# Minibinder mutations against archaeal elongation factor 1-beta

The starting design is a 90-residue helical minibinder that sits across the strands and adjoining loops of its target, archaeal elongation factor 1-beta.

Target sequence: MARVIVTLKVMPSDPSVDLDKISKEAEKIISDFEGTIMENTKQPIGFGLVALHIKFNMDENKGSTDPIEDLIKQAEGVESVEVIAISRAFG

Starting design: SRSIDEVLRRPKGPPSGEYEEEALRIWARVLIRLARESGKSLEEIARRWRRAVLEDIREKDYSEEELRRYRRLMREMARVVREEARREGQ

In silico complex, binder last:
């Protein structure tokens, strides 16, 4: 039974947003889709902007990550959500 | 709503090459929003952003490479603002 490992880059809409609130909302959305958070790190990108890199795994049979991305993008203060890495874990 | 001064205090060094365009685009949208909300011209808001970057440069000892990127990206902001304004304002 294979797991998929996904890394999302979540970009804020400006440097003054509450990044901790965005992080918490994103993790809740991922968990609601039965994903397991592996890493959640802040990645400074410059000009005072900070992105979230959220790595999680989920059962590959649970469908695509599209619903997760769409819901996170709708959260207040989120400019964009992008999958920056996908791999399979065999275990 | 957040004040212009609160938002513009945030330039903290230039982005790395992989983030340059994205950072400029996000900031361009911020500047456009600030101009709309304040009623000030986009040119004035952009000028204040550039001043904030210059103040950051004076307050921190950036490497020569970082300074070159910072100055180049300050010049690029005008282009990116025009592109974003076209998309949003039509």

The target's loop residue F47 lies among the binder's P15, L24, W27, W49, Y70 and L73. The long loop after the binder's first helix makes backbone hydrogen bonds to target F47 and G48. Binder helix 2 covers target M11 and L49 and forms salt bridges with target K9, D14 and E79.

All structures and outcomes here are computed, and none has been confirmed by experiment. Mutations are in the binder, and each mutant is compared with the baseline, the best design up to that point.

## 1. V7L

Predicted affinity rises with V7L. In helix 1, valine only grazes target P15 and S16, whereas leucine rests against target D14 and P15. Binder R10 also gains a hydrogen bond to the backbone of target P15. The longer nonpolar side chain probably closes a gap, and L7 joins the baseline.

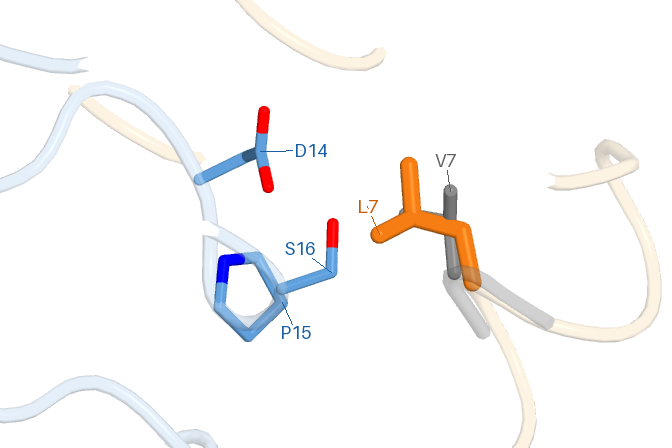
V7L near target D14, P15 and S16, with the old side chain in gray, the new one in orange and target residues in blue. Only one of the repeated predictions is pictured each time, with dashes for its possible hydrogen bonds; only those that persist from model to model count as bonds in the text.

## 2. R29A

The R29A mutant is much less likely to bind, by the model. Arginine on helix 2 lies against target E79 and forms a salt bridge with it, which alanine has neither the reach nor the charge to do. The mutant cannot be placed on the target with confidence, so the importance of that bridge is an inference.

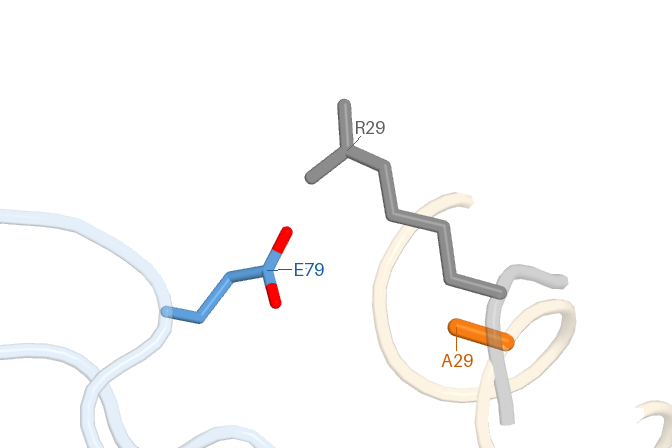
R29A with target E79.

## 3. R2K

R2K leaves predicted binding about the same. Near the binder's N-terminus, arginine touches target S16 and hydrogen-bonds to it, while lysine keeps only the touch. That hydrogen bond seems to matter little. The baseline retains R2.

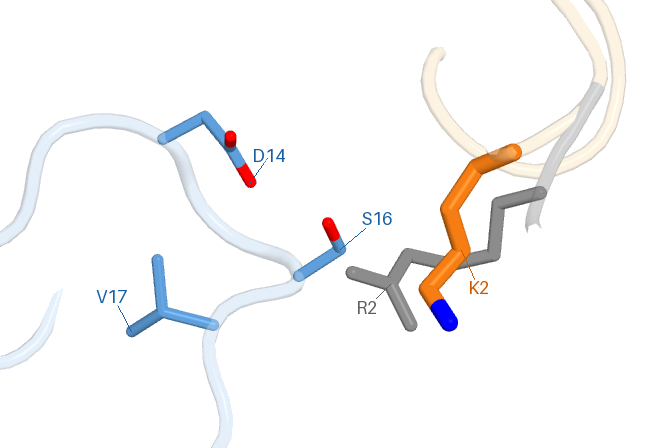
R2K near target D14, S16 and V17.

## 4. L24I

L24I is expected to be a weaker binder. Leucine on helix 2 meets the ring of target F47, but isoleucine finds no consistent contact with the target. Binder P15 and L73 also lose touch with F47, although binder V53 gains it. Branching closer to the backbone probably alters the fit around the ring, so L24 stays.

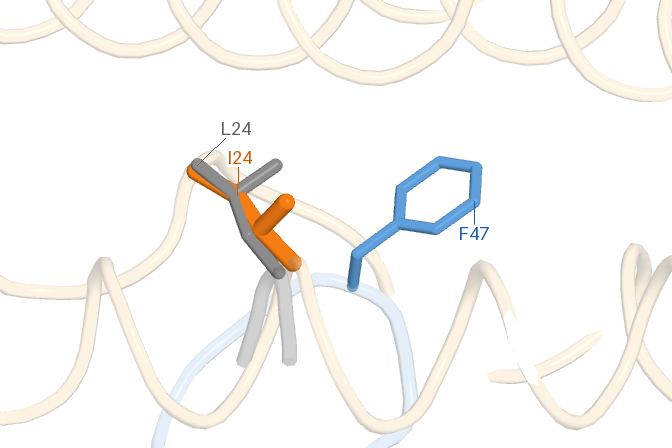
L24I with target F47.

## 5. L7D

L7D comes out behind in the prediction. Aspartate only brushes target P15 and S16, giving up leucine's packing against target D14 and P15, and binder R10 loses its hydrogen bond to the target P15 backbone. A short, acidic side chain is probably a poor match for a proline ring with another aspartate next door.

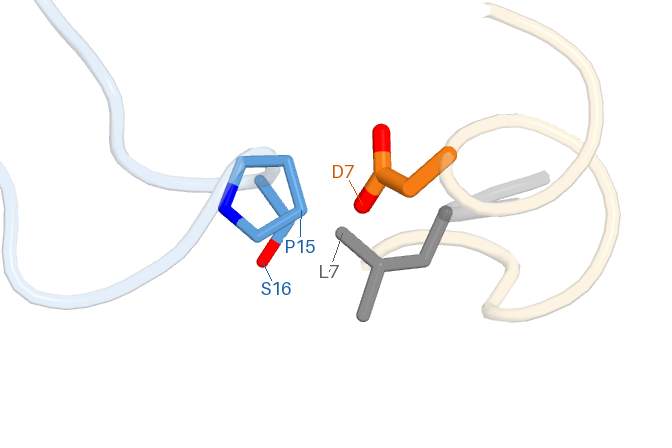
L7D near target P15 and S16, with the old binder overlaid on the new pose.

## 6. K12M

With K12M, predicted binding is stronger. In the binder's long loop, lysine contributes a backbone hydrogen bond to target F47, whereas methionine packs against that residue. Methionine is similarly long and flexible but uncharged, which plausibly suits an aromatic neighbor. M12 is carried forward alongside L7.

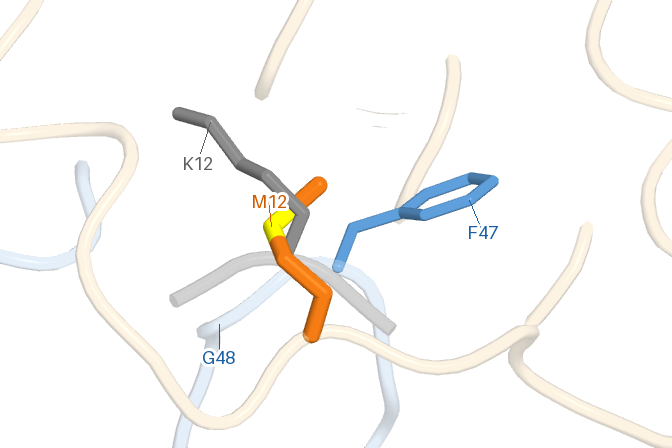
K12M beside target F47 and G48.

## 7. Y19P

Predicted affinity falls sharply with Y19P. The loop tyrosine lies across target K9, M11 and I45 and hydrogen-bonds to target H53, while proline has no lasting target contact. Binder W27 also loses its packing on target L49, and a new salt bridge between binder E20 and target K9 does not compensate. Proline removes the aromatic side chain and constrains the backbone, and either could contribute.

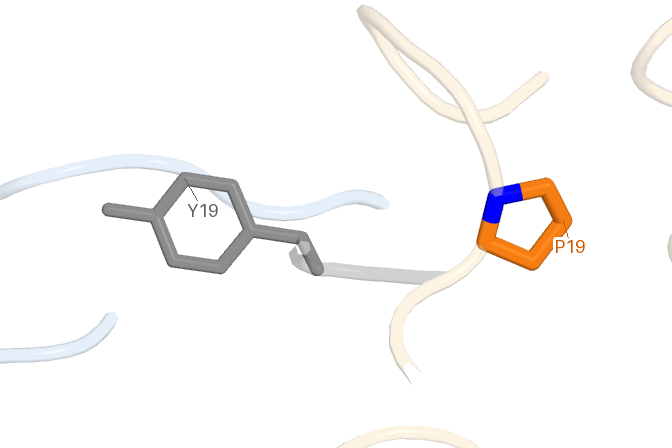
Y19P, with the old binder overlaid on the new pose and no target residue near enough to draw.

## 8. P15L

P15L comes out ahead in the prediction. The binder's proline touches target G46 and F47, while leucine touches F47 alone. The loop's backbone pairing shifts: binder G13 loses its hydrogen bond to target F47, and binder M12 now bonds to both F47 and G48. The salt bridge from binder R33 to target D14 disappears.

Replacing the rigid proline may let the loop settle better while keeping a nonpolar group against the ring. The baseline now carries L7, M12 and L15.

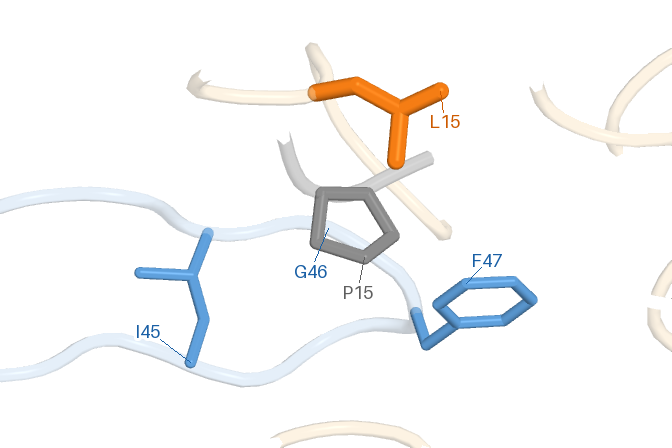
P15L near target I45, G46 and F47, with the old binder overlaid on the new pose.

## 9. P14E

The model makes P14E less likely to bind. The backbone of binder P14 hydrogen-bonds to target G46, but glutamate only skims target P44 and G46. Binder Y70 also loses its hydrogen bond to the target F47 backbone. At this position, proline's rigidity may hold the loop in a shape suited to pairing, and P14 is retained.

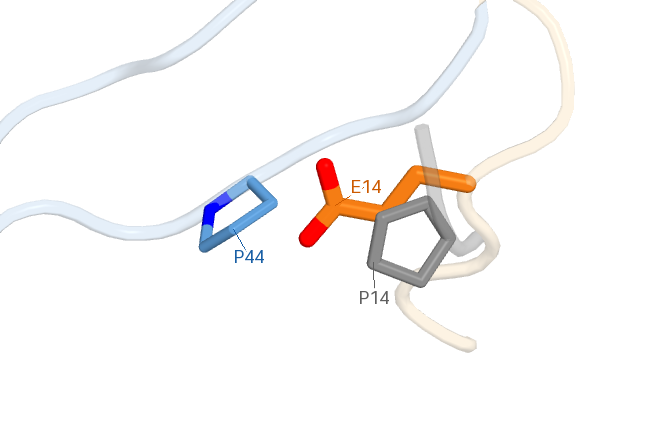
P14E near target P44.

## 10. S16G

Predicted binding is weaker with S16G. The binder's loop serine sits against target I45, whereas glycine makes only glancing contact with target P44, I45 and G46. Losing the side chain removes a small packing surface and probably loosens the loop.

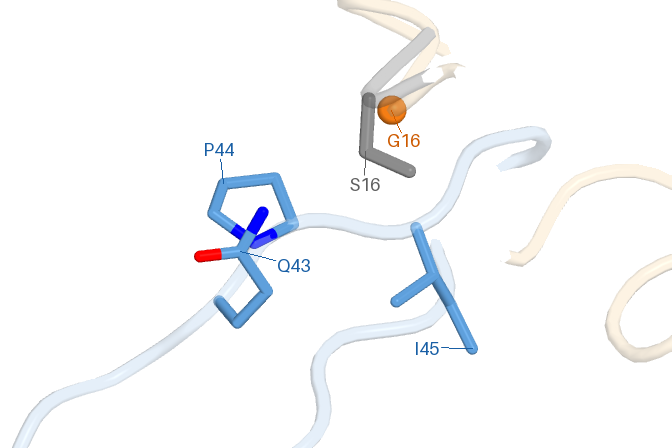
S16G near target Q43, P44 and I45.

## 11. Y19F

Y19F is expected to be a far weaker binder. Phenylalanine still meets target K9 and I45, but loses tyrosine's packing against target M11 and H53 and its hydrogen bond to H53. Binder Y70's bond to the target F47 backbone goes too. The two side chains differ only by a hydroxyl, which suggests that this group anchors the ring on the target's strands.

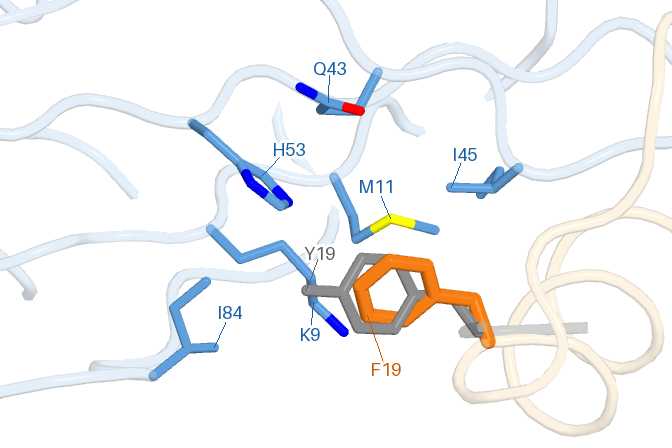
Y19F among target K9, M11, I45 and H53.

## 12. L73D

L73D lands far behind the baseline in the prediction. On helix 4, both leucine and aspartate touch target F47, so the contact survives but its chemistry changes. Burying a carboxylate beside an aromatic ring is probably costly. The loop pairing also shifts, with binder P11 and G13 taking over M12's backbone hydrogen bonds to target G48 and F47.

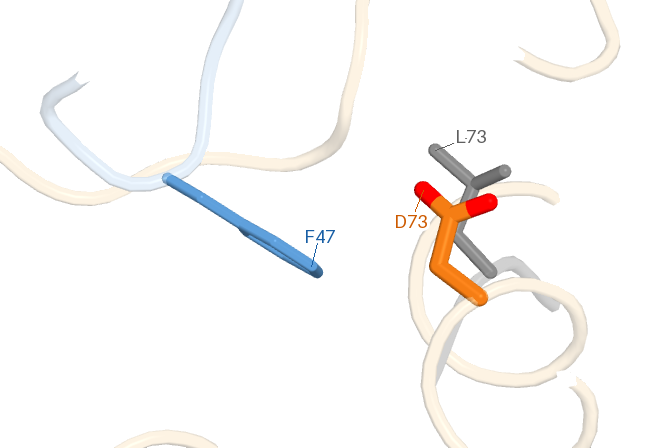
L73D with target F47.

## 13. M12Q

M12Q brings a large drop in predicted affinity. Like methionine, glutamine packs against target F47, and it hydrogen-bonds to the backbone of target F47 and G48, though the backbone-to-backbone pairing is lost. So are the hydrogen bonds from binder P14 to target G46 and from binder Y70 to target F47. Together with the lysine result, this suggests that position 12 prefers a nonpolar side chain.

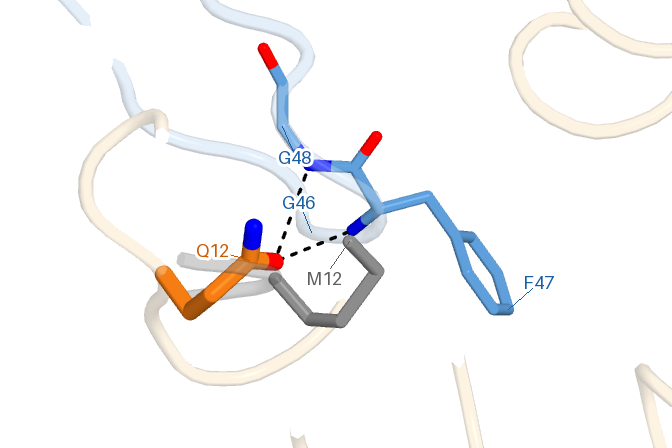
M12Q near target G46, F47 and G48, with the old binder overlaid on the new pose.

## 14. Y19L

Predicted binding is much weaker for Y19L. Leucine keeps contact with target I45 and picks up target F47, but misses tyrosine's other partners, target K9, M11 and H53. Like proline and phenylalanine, it has no hydroxyl to offer H53, so hydrophobic bulk alone appears insufficient here.

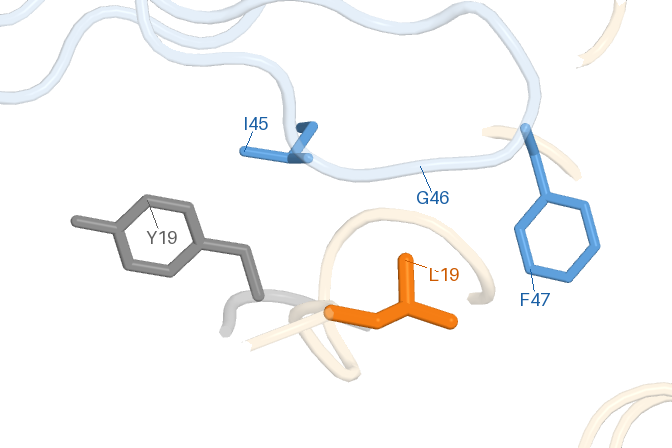
Y19L near target I45, G46 and F47, with the old binder overlaid on the new pose.

## 15. L15R

By the model, L15R is far less likely to bind. Leucine rests on target F47, while arginine holds no stable contact with the target. Hydrogen bonds from binder M12, P14 and Y70 to the backbone of target G48, G46 and F47, respectively, are lost, and the return of binder R33's salt bridge to target D14 does not offset this. A charged side chain probably unsettles a spot that accepts nonpolar proline or leucine.

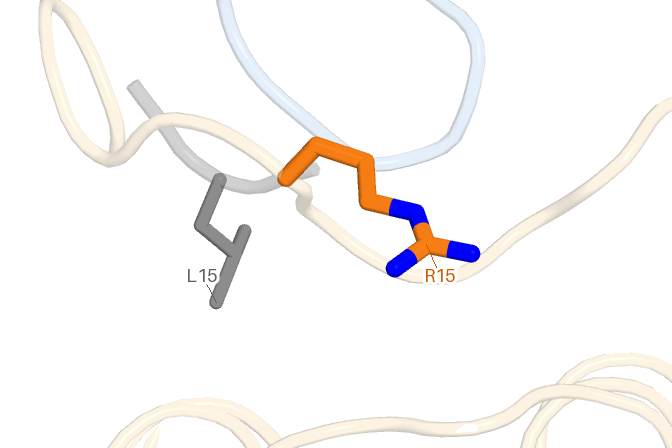
L15R, with the old binder overlaid on the new pose and no target residue near enough to draw.

## 16. L7F

Predicted affinity is essentially unchanged by L7F. Phenylalanine keeps leucine's contact with target P15 but not with target D14. Binder R10 loses its hydrogen bond to target P15, while binder R33 regains its salt bridge to target D14. Either large nonpolar residue seems able to cover the proline, and the baseline keeps L7.

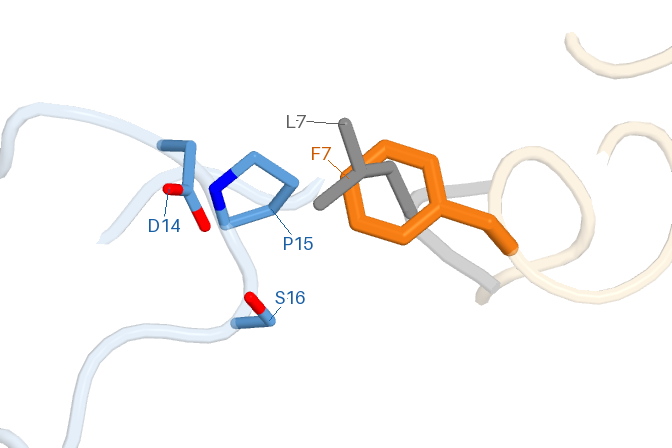
L7F near target D14, P15 and S16.

## The best design and what the target wants

The best design combines V7L, K12M and P15L. Its interface is modelled with confidence, and its predicted binding is far stronger than that of the starting design.

Final sequence: SRSIDELLRRPMGPLSGEYEEEALRIWARVLIRLARESGKSLEEIARRWRRAVLEDIREKDYSEEELRRYRRLMREMARVVREEARREGQ

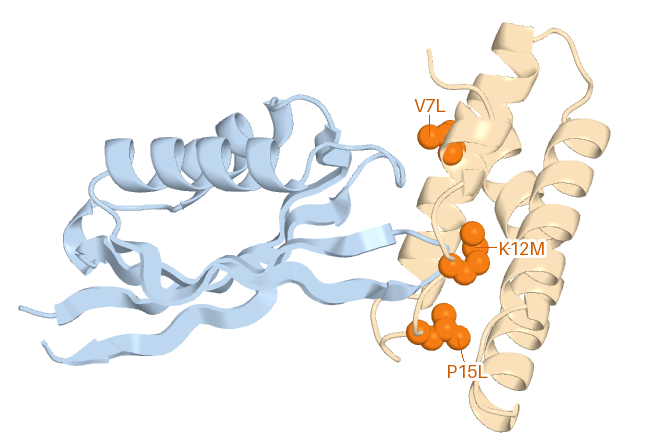
The final complex, with the target in pale blue, the binder in pale orange and the side chains that differ from the start as orange spheres.

The predictions favor a nonpolar enclosure for target F47, formed by binder M12, L15, L24, W27, W49, V53, Y70, L73 and M74. Of those tested, the preferred residues are methionine at 12 and leucine at 15, 24 and 73. They also favor a loop that pairs with the backbone of target G46 to G48, with proline at binder position 14 and serine at 16.

Beyond that enclosure, the model prefers tyrosine at binder position 19, whose hydroxyl reaches target H53, and arginine at 29, opposite target E79. Position 7 does best with leucine or phenylalanine against target P15, and position 2 accepts arginine or lysine.

The changes the predictions disfavor are charged or polar side chains at binder positions 7, 12, 15 and 73, removal of the R29 side chain, and even the conservative-looking Y19F and L24I.